The target is an Imm50 family immunity protein from Rhodococcus.

Target sequence: MSWMDVLLDNRALRAVFGEVDPSLDDVDIHEVRLERDGGSLFLRLDLAEFPAVPPKKWVAQEANTVQIELELSSIHSLSIEGWGTERGARLGIQRNSNGLIELTCLNVPTITATGEWLSLRMMRAHKSLAR

Starting minibinder sequence: HNYPFIVRIYRHRETGKLVAVIEFPKDPNDDSEKVLYVLNYNEEYGFWGGIKPISSPEEVEKDYELVSEEDYPEPAESIKEVAQKVVEQYYAMQ

Folding the sequences together gives this model.
């Protein structure tokens, strides 16, 4: 099962990536943000993959990187350890047997979280100098 | 409004941004308590996201104007089912 099937609405990402699910094994996390209202964890990150047939406006921007923001809301548990400038996080997202969403990050930062909803909050493209 | 649930679509008075507010009974057998959920719409790429509970309609109504209200007479089994109906029904609101 794809991590994208866990999203409340994955159709914008499907429209961009088609039947290919972008990997979460090597993402660059730029921001981890906690909001008390709604009990939310936000992750803003660059995907490792760029769509094979990108939207025309992304081509016009000379974009090579897709950035998304994911929100895990109505959090039941959260642990975050480590933070720094290290790149290349391995992010895991799945629904457990209780119907809760488990979100893990195995590198720096190390994150373990469970919540009730996973949402896409932002999707944009840019030209990354690291590419 | 006891059973079923209600979906209200609101538009921000200044920006035109859309949200949906779901009114859902806390207990299907007791309509004296309701829970409210807000869903946000990203108009640039056409997707819903950011579902979370809210305490009262005033959190939305202070900045947003009601556009439509729809009662759903068939009870949903869960708030997840209702949220999916909102995503499906209002995905192409252009």
């Amino acid at each position: 099962m794809s991590w994208m099937d866990v999203l409340l609405d994955n159709r914008a990402l499907r429209a961009v990536f088609g039947e290919v699910d972008p990997s979460l094994d090597d993402v660059d996390i730029h921001e981890v943000r906690l909001e008390r209202d709604g009990g939310s964890l936000f992750l803003r990150l660059d995907l490792a993959e760029f769509p094979a047939v990108p939207p025309k406006k992304w081509v016009a921007q000379e974009a090579n990187t897709v950035q998304i923001e994911l929100e895990l809301s109505s959090i039941h548990s959260l642990s975050i350890e480590g933070w720094g400038t290290e790149r290349g996080a391995r992010l895991g997202i799945q629904r457990n047997s209780n119907g809760l969403i488990e979100l893990t990050c195995l590198n720096v930062p190390t994150i373990t979280a469970t919540g009730e909803w996973l949402s896409l909050r932002m999707m944009r493209a840019h030209k990354s100098l690291a590419r | 409004h006891n059973y079923p649930f209600i979906v209200r679509i609101y538009r921000h008075r200044e920006t035109g941004k859309l949200v949906a507010v779901i009114e859902f009974p806390k207990d299907p057998n007791d309509d004296s308590e309701k829970v409210l959920y807000v869903l946000n719409y990203n108009e640039e790429y056409g997707f819903w996201g950011g579902i979370k509970p809210i305490s009262s309609p005033e959190e939305v109504e202070k900045d947003y104007e009601l556009v439509s209200e729809e009662d759903y007479p068939e009870p949903a089994e869960s708030i997840k089912e209702v949220a999916q109906k909102v995503v499906e029904q209002y995905y192409a609101m252009q």

All structures and effects described here come from computation, and none has been measured in an experiment.

## Step 1: F47→H/K80→I

In the starting binder, our first working design, F47 on strand 4 packs against the target's A12, L120, R121 and M122. K80 on helix 2 rests on target W117, near the like-charged R95. What does F47→H/K80→I do?

Result: The variant is expected to be a much weaker binder, with no reliable placement on the target. Histidine may be too polar for the site F47 fills, but either substitution could be responsible.

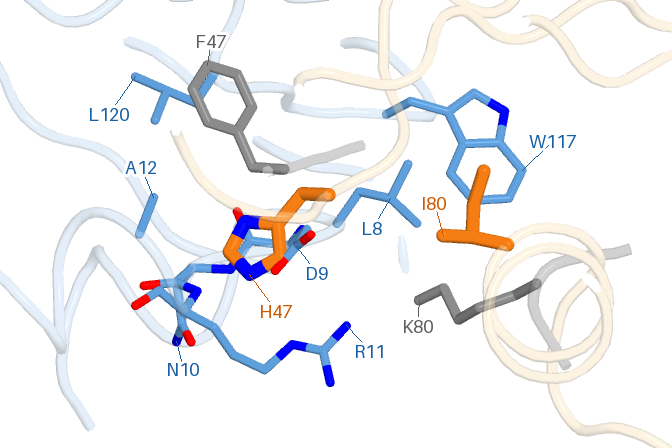
F47→H/K80→I overlaid on the earlier pose near target A12, W117 and L120, with old side chains gray, new ones orange and target residues blue. The close-ups each come from a single predicted structure, whose polar contacts are dashed; the text counts only contacts that most of the models share.

## Step 2: K52→E/Y91→L

Binder K52, on strand 4, lies against target G38, while Y91 on helix 2 contacts target R11. How does K52→E/Y91→L fare?

Result: The pair is predicted to destabilize the complex severely, leaving no trustworthy pose. It reverses a charge and removes an aromatic ring, and this step cannot separate the two effects.

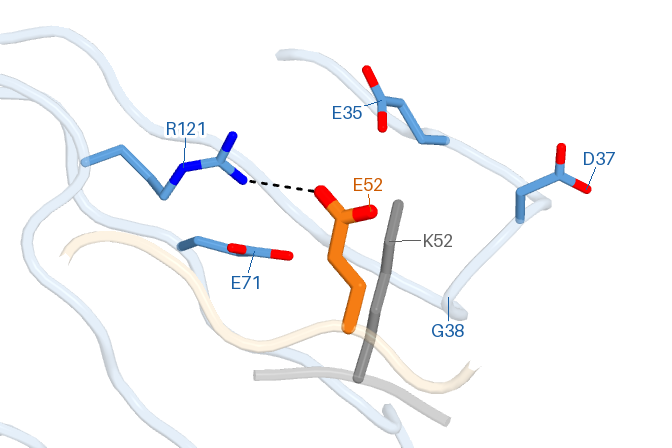
K52→E with target E35, D37, G38 and E71.

## Step 3: A83→E

The binder's small A83, on helix 2, touches target W117. What follows from A83→E?

Result: A much weaker binder is expected, and its position is uncertain. A carboxylate is probably costly to bury among nonpolar groups such as the tryptophan ring.

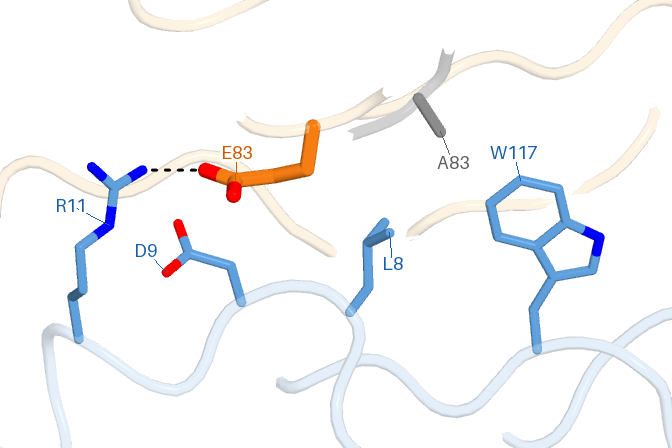
A83→E near target L8 and W117.

## Step 4: G50→M

G50, on binder strand 4, forms a backbone hydrogen bond with target S119. What happens when G50→M adds a side chain?

Result: The substitution is predicted to destabilize the complex greatly, and no dependable pose emerges. The backbones approach closely here, so methionine may simply lack room.

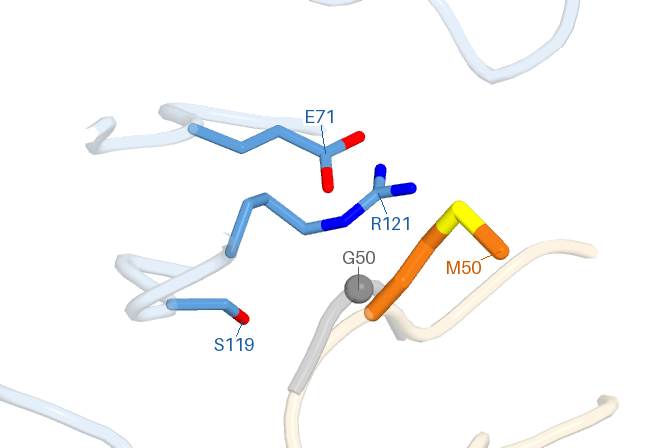
G50→M with target E71, S119 and R121.

## Step 5: K52→E

Binder K52 packs against target G38. What does K52→E do with Y91 left in place?

Result: This too is expected to be a far weaker binder, without a settled pose, so the charge reversal alone is enough to produce an outcome like step 2. The target's nearby E35 and D37 probably repel glutamate.

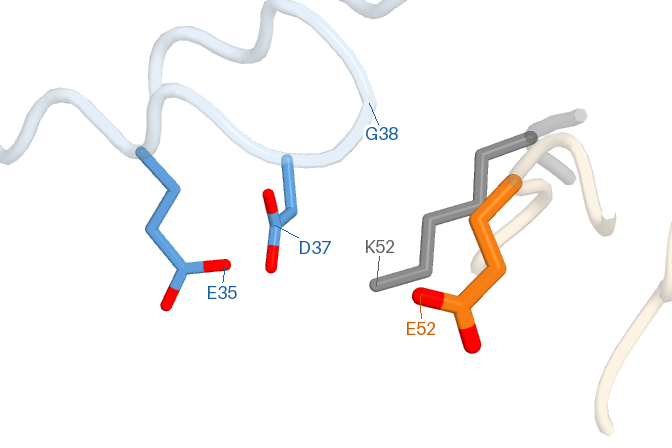
K52→E beside target E35, D37 and G38.

## Step 6: Y45→R/F47→T

Y45, in a binder loop, hydrogen-bonds to target W58 and packs against it and M123. F47 covers the target patch around A12 and L120. What is the effect of Y45→R/F47→T?

Result: Strong destabilization of the complex is predicted, and the binder cannot be placed with confidence. Losing both rings plausibly strips away much nonpolar packing, though their shares are unknown.

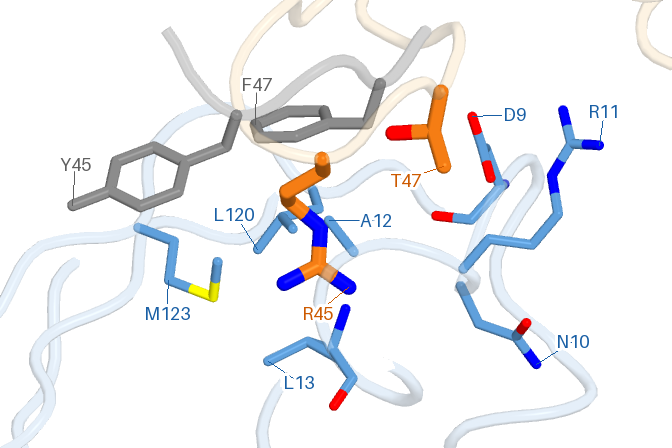
Y45→R/F47→T overlaid on the earlier pose, with target A12, L120 and M123.

## Step 7: F47→M/K80→F

Binder F47 sits against target A12, L120, R121 and M122, and K80 against target W117. How does the nonpolar pair F47→M/K80→F compare?

Result: The variant is expected to be a much weaker binder and has no convincing pose. Flexible methionine may not stand in for a flat ring, or position 80 may not suit a large nonpolar residue.

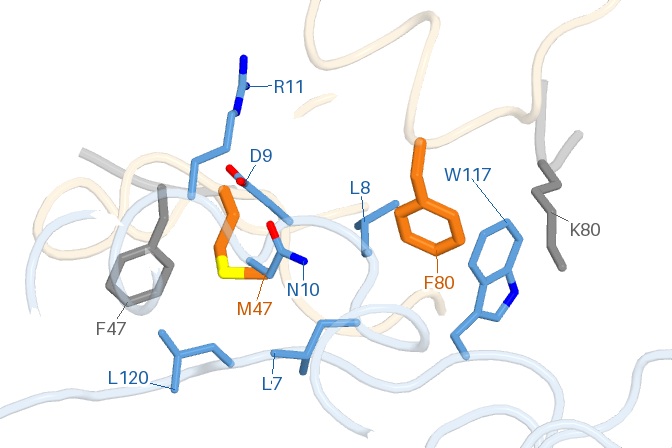
F47→M/K80→F overlaid on the earlier pose near target L8, W117 and L120.

## Step 8: E44→R

The binder's loop residue E44 forms a salt bridge with target K57. What comes of E44→R?

Result: It is predicted to destabilize the complex sharply, and the docking becomes unreliable. The likely cause is that an attractive charge pair turns repulsive.

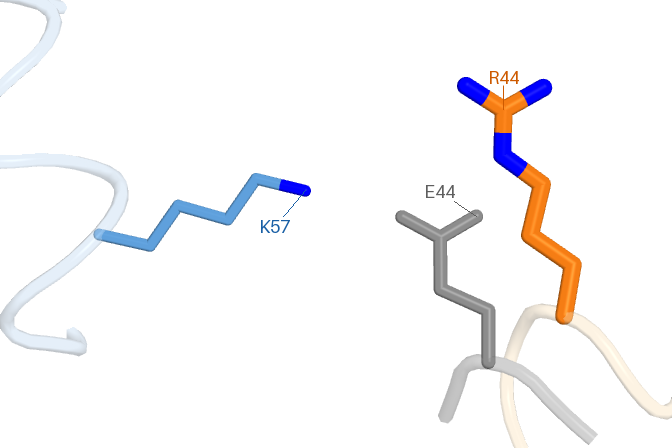
E44→R with target K57.

## Step 9: L39→M/Y45→R

L39, on binder strand 3, only grazes target L8, whereas Y45 engages target W58 and M123. What does L39→M/Y45→R bring?

Result: Again a far weaker binder is expected, with no clear pose. Y45→R, shared with step 6, is the likelier cause because leucine to methionine is conservative, but it has not been isolated.

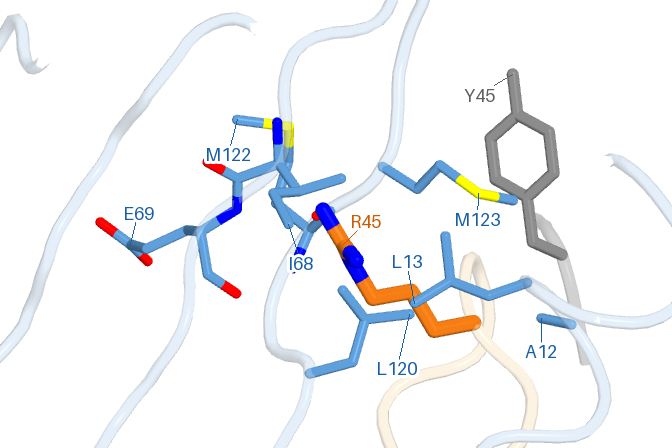
Y45→R overlaid on the earlier pose, with target L120, M122 and M123.

## Step 10: E88→R

Binder E88, on helix 2, makes only glancing contact with target R11. How does the complex respond to E88→R?

Result: Predicted stability is essentially unchanged, and the substitution is not kept. R88 has no lasting contact with the target, which suggests that charge matters little at this peripheral position.

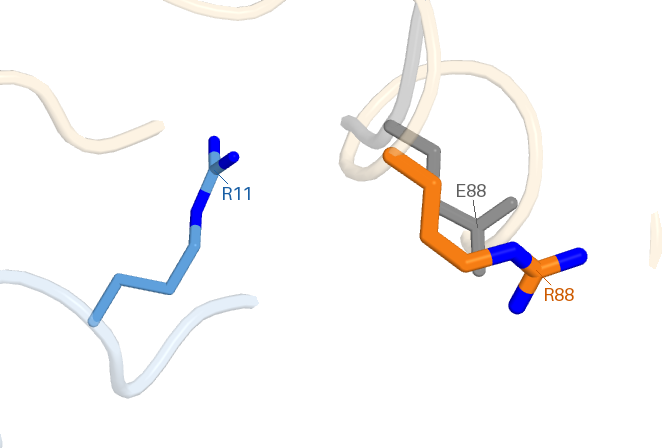
E88→R near target R11.

## Step 11: I51→Y

I51, on binder strand 4, packs against target L8 and W117 and makes a backbone hydrogen bond with S73. What does I51→Y do?

Result: The complex is predicted to be greatly destabilized, with no credible pose. This site probably needs a compact nonpolar side chain, and tyrosine is both bulkier and more polar.

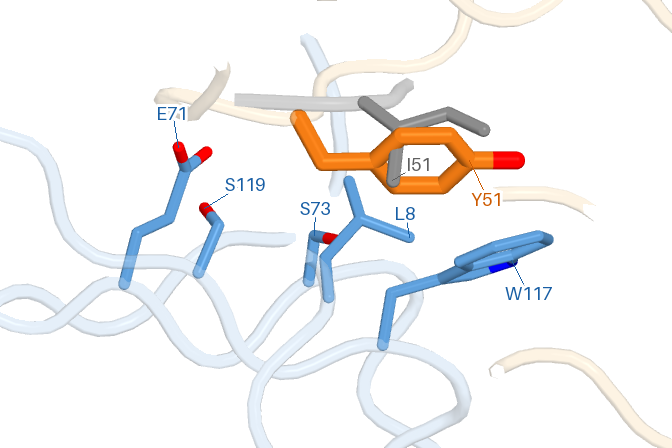
I51→Y with target L8, S73 and W117.

## Step 12: A83→I

The working design is still the starting sequence, with A83 against target W117. What is the effect of A83→I?

Result: The variant is expected to be a much stronger binder and becomes the working design. The pose shifts, and I83 itself makes no steady contact with the target. Binder I79 and K80 leave target W117, and Y37 now packs against it. K80 also moves away from the like charge of target R95. Binder K52 gains a salt bridge with target D37, and S78 a backbone hydrogen bond with target R11.

The benefit therefore seems indirect: a larger nonpolar residue may change how helix 2 settles within the binder. This also suggests that the trouble with glutamate in step 3 was charge more than size.

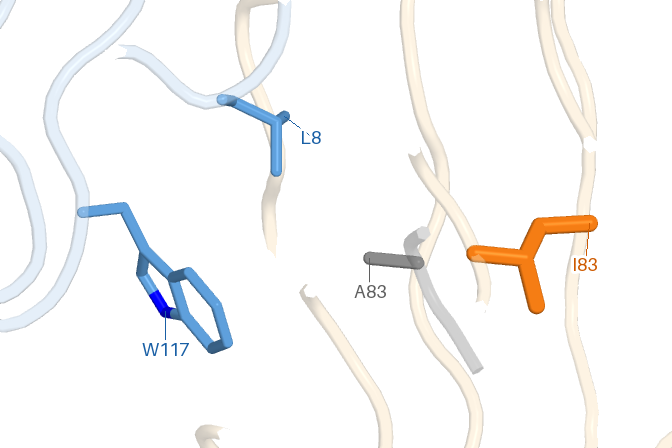
A83→I with target L8 and W117.

## Step 13: L39→E/E44→R

In the new working design, binder L39 just brushes target L8, and E44 pairs with target K57. How does L39→E/E44→R fare?

Result: The pair is predicted to destabilize the complex heavily, leaving the pose in doubt. As in step 8, arginine probably repels target K57. Whether L39→E adds to the damage is unknown.

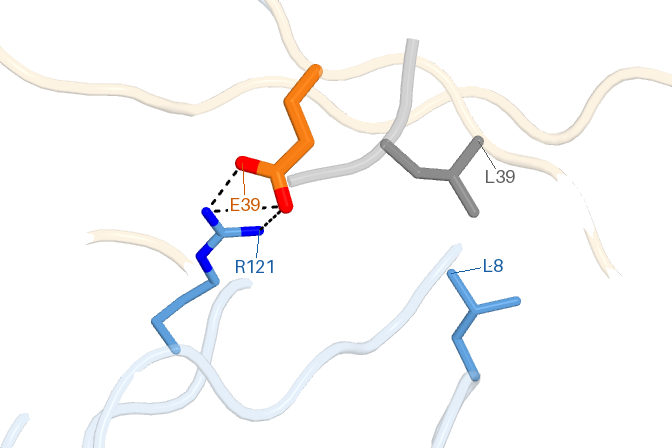
L39→E with target L8 and R121.

## Step 14: S78→Y

Binder S78, on helix 2, meets target R11 through a backbone hydrogen bond. What happens with S78→Y?

Result: A stronger binder is expected, and Y78 joins I83 in the working design. The tyrosine hydrogen-bonds to target D9 and packs against D9 and R11. Binder E74 replaces E81 as the salt-bridge partner of R11, and binder M93 gains contact with target L100. A ring tipped with a hydroxyl seems well suited to this charged surface, offering both packing area and a polar partner.

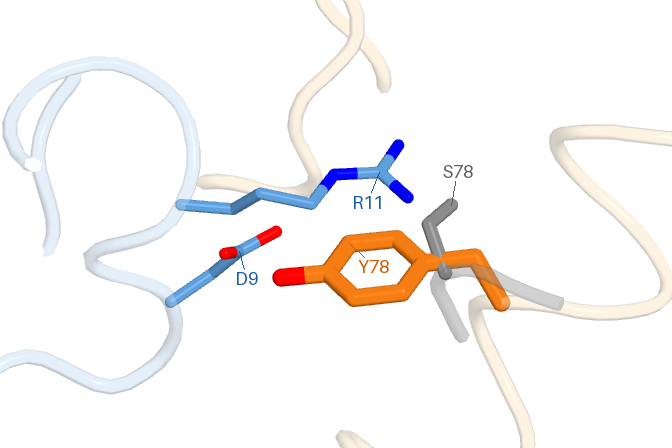
S78→Y with target D9 and R11.

## Step 15: I51→K

Binder I51 still lies against target L8 and W117. What does I51→K change?

Result: Marked destabilization of the complex is predicted. K51 keeps contact with target W117 but loses L8. Binder Y90 gains contact with W117 as Y37 loses it, and the backbone hydrogen bond from binder G50 to target S119 disappears. Together with step 11, this suggests that isoleucine's compact, nonpolar shape helps keep strand 4 seated.

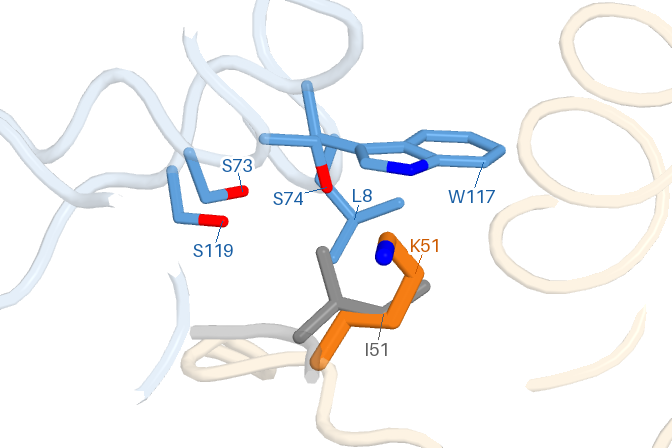
I51→K with target L8, W117 and S119.

## Step 16: G46→A/Y78→T

G46, on binder strand 4, has no regular contact with the target, while Y78 engages target D9 and R11. What follows from G46→A/Y78→T?

Result: The variant is expected to be a much weaker binder. The pose shifts, and neither new residue holds a contact with the target. Binder E74 loses its salt bridge to target R11, V82 its packing on D9, and K85 its hydrogen bond to the backbone of L7. Removing the tyrosine is a plausible cause given step 14, but alanine could also strain a backbone that needs glycine.

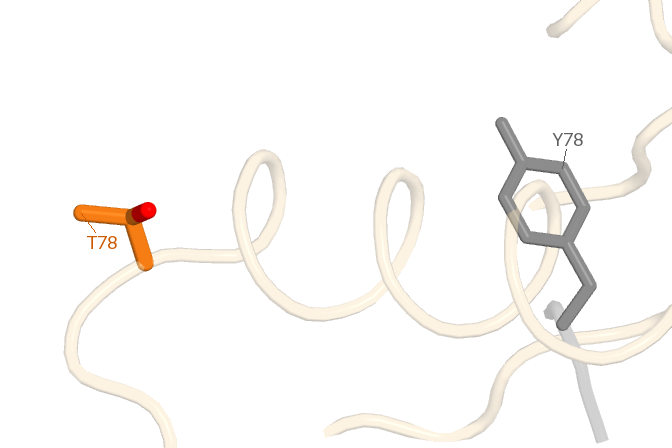
Y78→T with the old binder overlaid on the new pose, where no target residue is near enough to be drawn.

## Step 17: M93→H

M93, at the end of binder helix 2, nestles among target G99, L100, E116 and W117. How does M93→H compare?

Result: It is predicted to destabilize the complex substantially. Of those contacts, H93 retains only L100. A rigid, polar ring probably cannot follow this surface as methionine's flexible chain does.

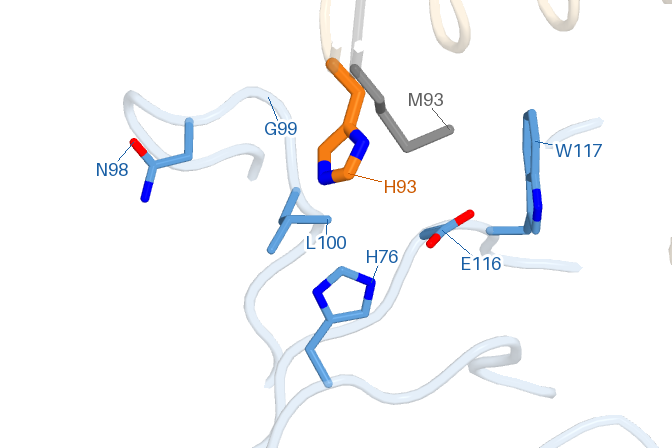
M93→H with target G99, L100, E116 and W117.

## Step 18: N42→Q

N42, on binder strand 3, lies at the edge of contact with target R121. What does the extra methylene of N42→Q do?

Result: The variant is expected to bind about as well as the working design and is not adopted. Q42 packs against target R121, while binder Y78 loses its packing on target D9. These small changes may offset each other.

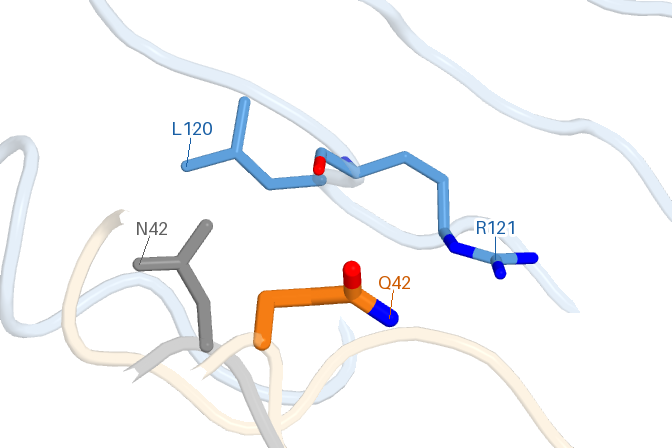
N42→Q with target L120 and R121.

## Step 19: N40→K/Q89→D

N40, on binder strand 3, has no persistent target contact. Q89, on helix 2, hydrogen-bonds to target R95 and packs against W117. What is the effect of N40→K/Q89→D?

Result: The pair is predicted to stabilize the complex, and both substitutions are kept. D89 packs against target R95 and forms a salt bridge with it, while binder Y90 gains contact with target W117. On the other hand, K40 sits near the like-charged target R121, and binder K85 loses its hydrogen bond to the target's L7 backbone and comes close to R95. The new salt bridge may outweigh these costs, but neither substitution was tested alone.

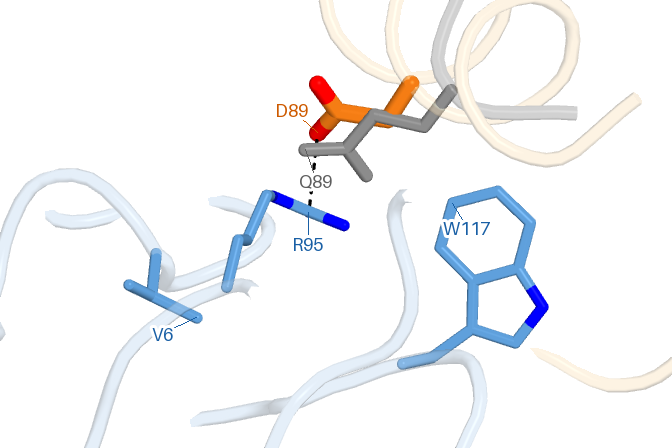
Q89→D with target V6, R95 and W117.

## What the target wants

The best design overall carries N40→K/S78→Y/A83→I/Q89→D. It has a confidently modelled interface and is expected to be a much stronger binder than the starting design.

Final sequence: HNYPFIVRIYRHRETGKLVAVIEFPKDPNDDSEKVLYVLKYNEEYGFWGGIKPISSPEEVEKDYELVSEEDYPEPAEYIKEVIQKVVEDYYAMQ

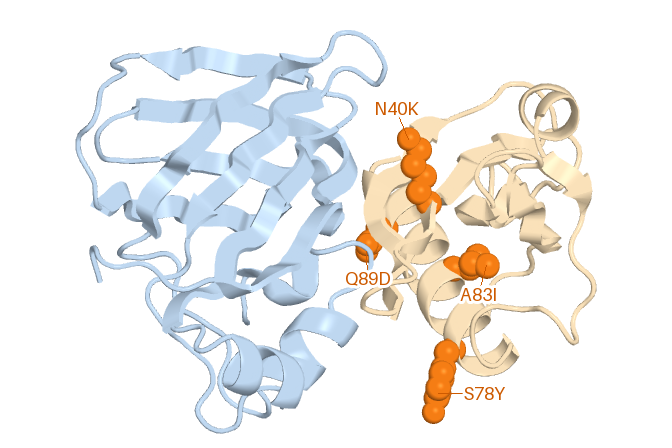
The whole final complex, with the target pale blue, the binder pale orange and side chains that differ from the start as orange spheres.

The predictions favor a binder whose strand 4 lies close to the target, with backbone hydrogen bonds from W48 to target D9 and from G50 to target S119. They favor glycine at binder position 50 and compact, nonpolar isoleucine at 51, against target L8 and W117. Aromatic Y45 and F47 appear worth keeping against target W58/M123 and A12/L120 respectively, although each was changed only alongside another substitution.

On helix 2, the models prefer isoleucine at 83, apparently for its influence on the pose, tyrosine at 78 against target R11, and flexible methionine at 93. Target W117 is a hub of nonpolar packing, met by binder Y37, I51, V86, Y90 and M93.

Around this core, the predictions favor complementary charges: binder E44 with target K57, K52 with D37, E74 with R11 and, less certainly, D89 with R95. They disfavor charge reversal at binder positions 44 and 52, glutamate at 83, methionine at 50, tyrosine or lysine at 51, and histidine at 93. The substitutions tried at peripheral positions 42 and 88 make little predicted difference.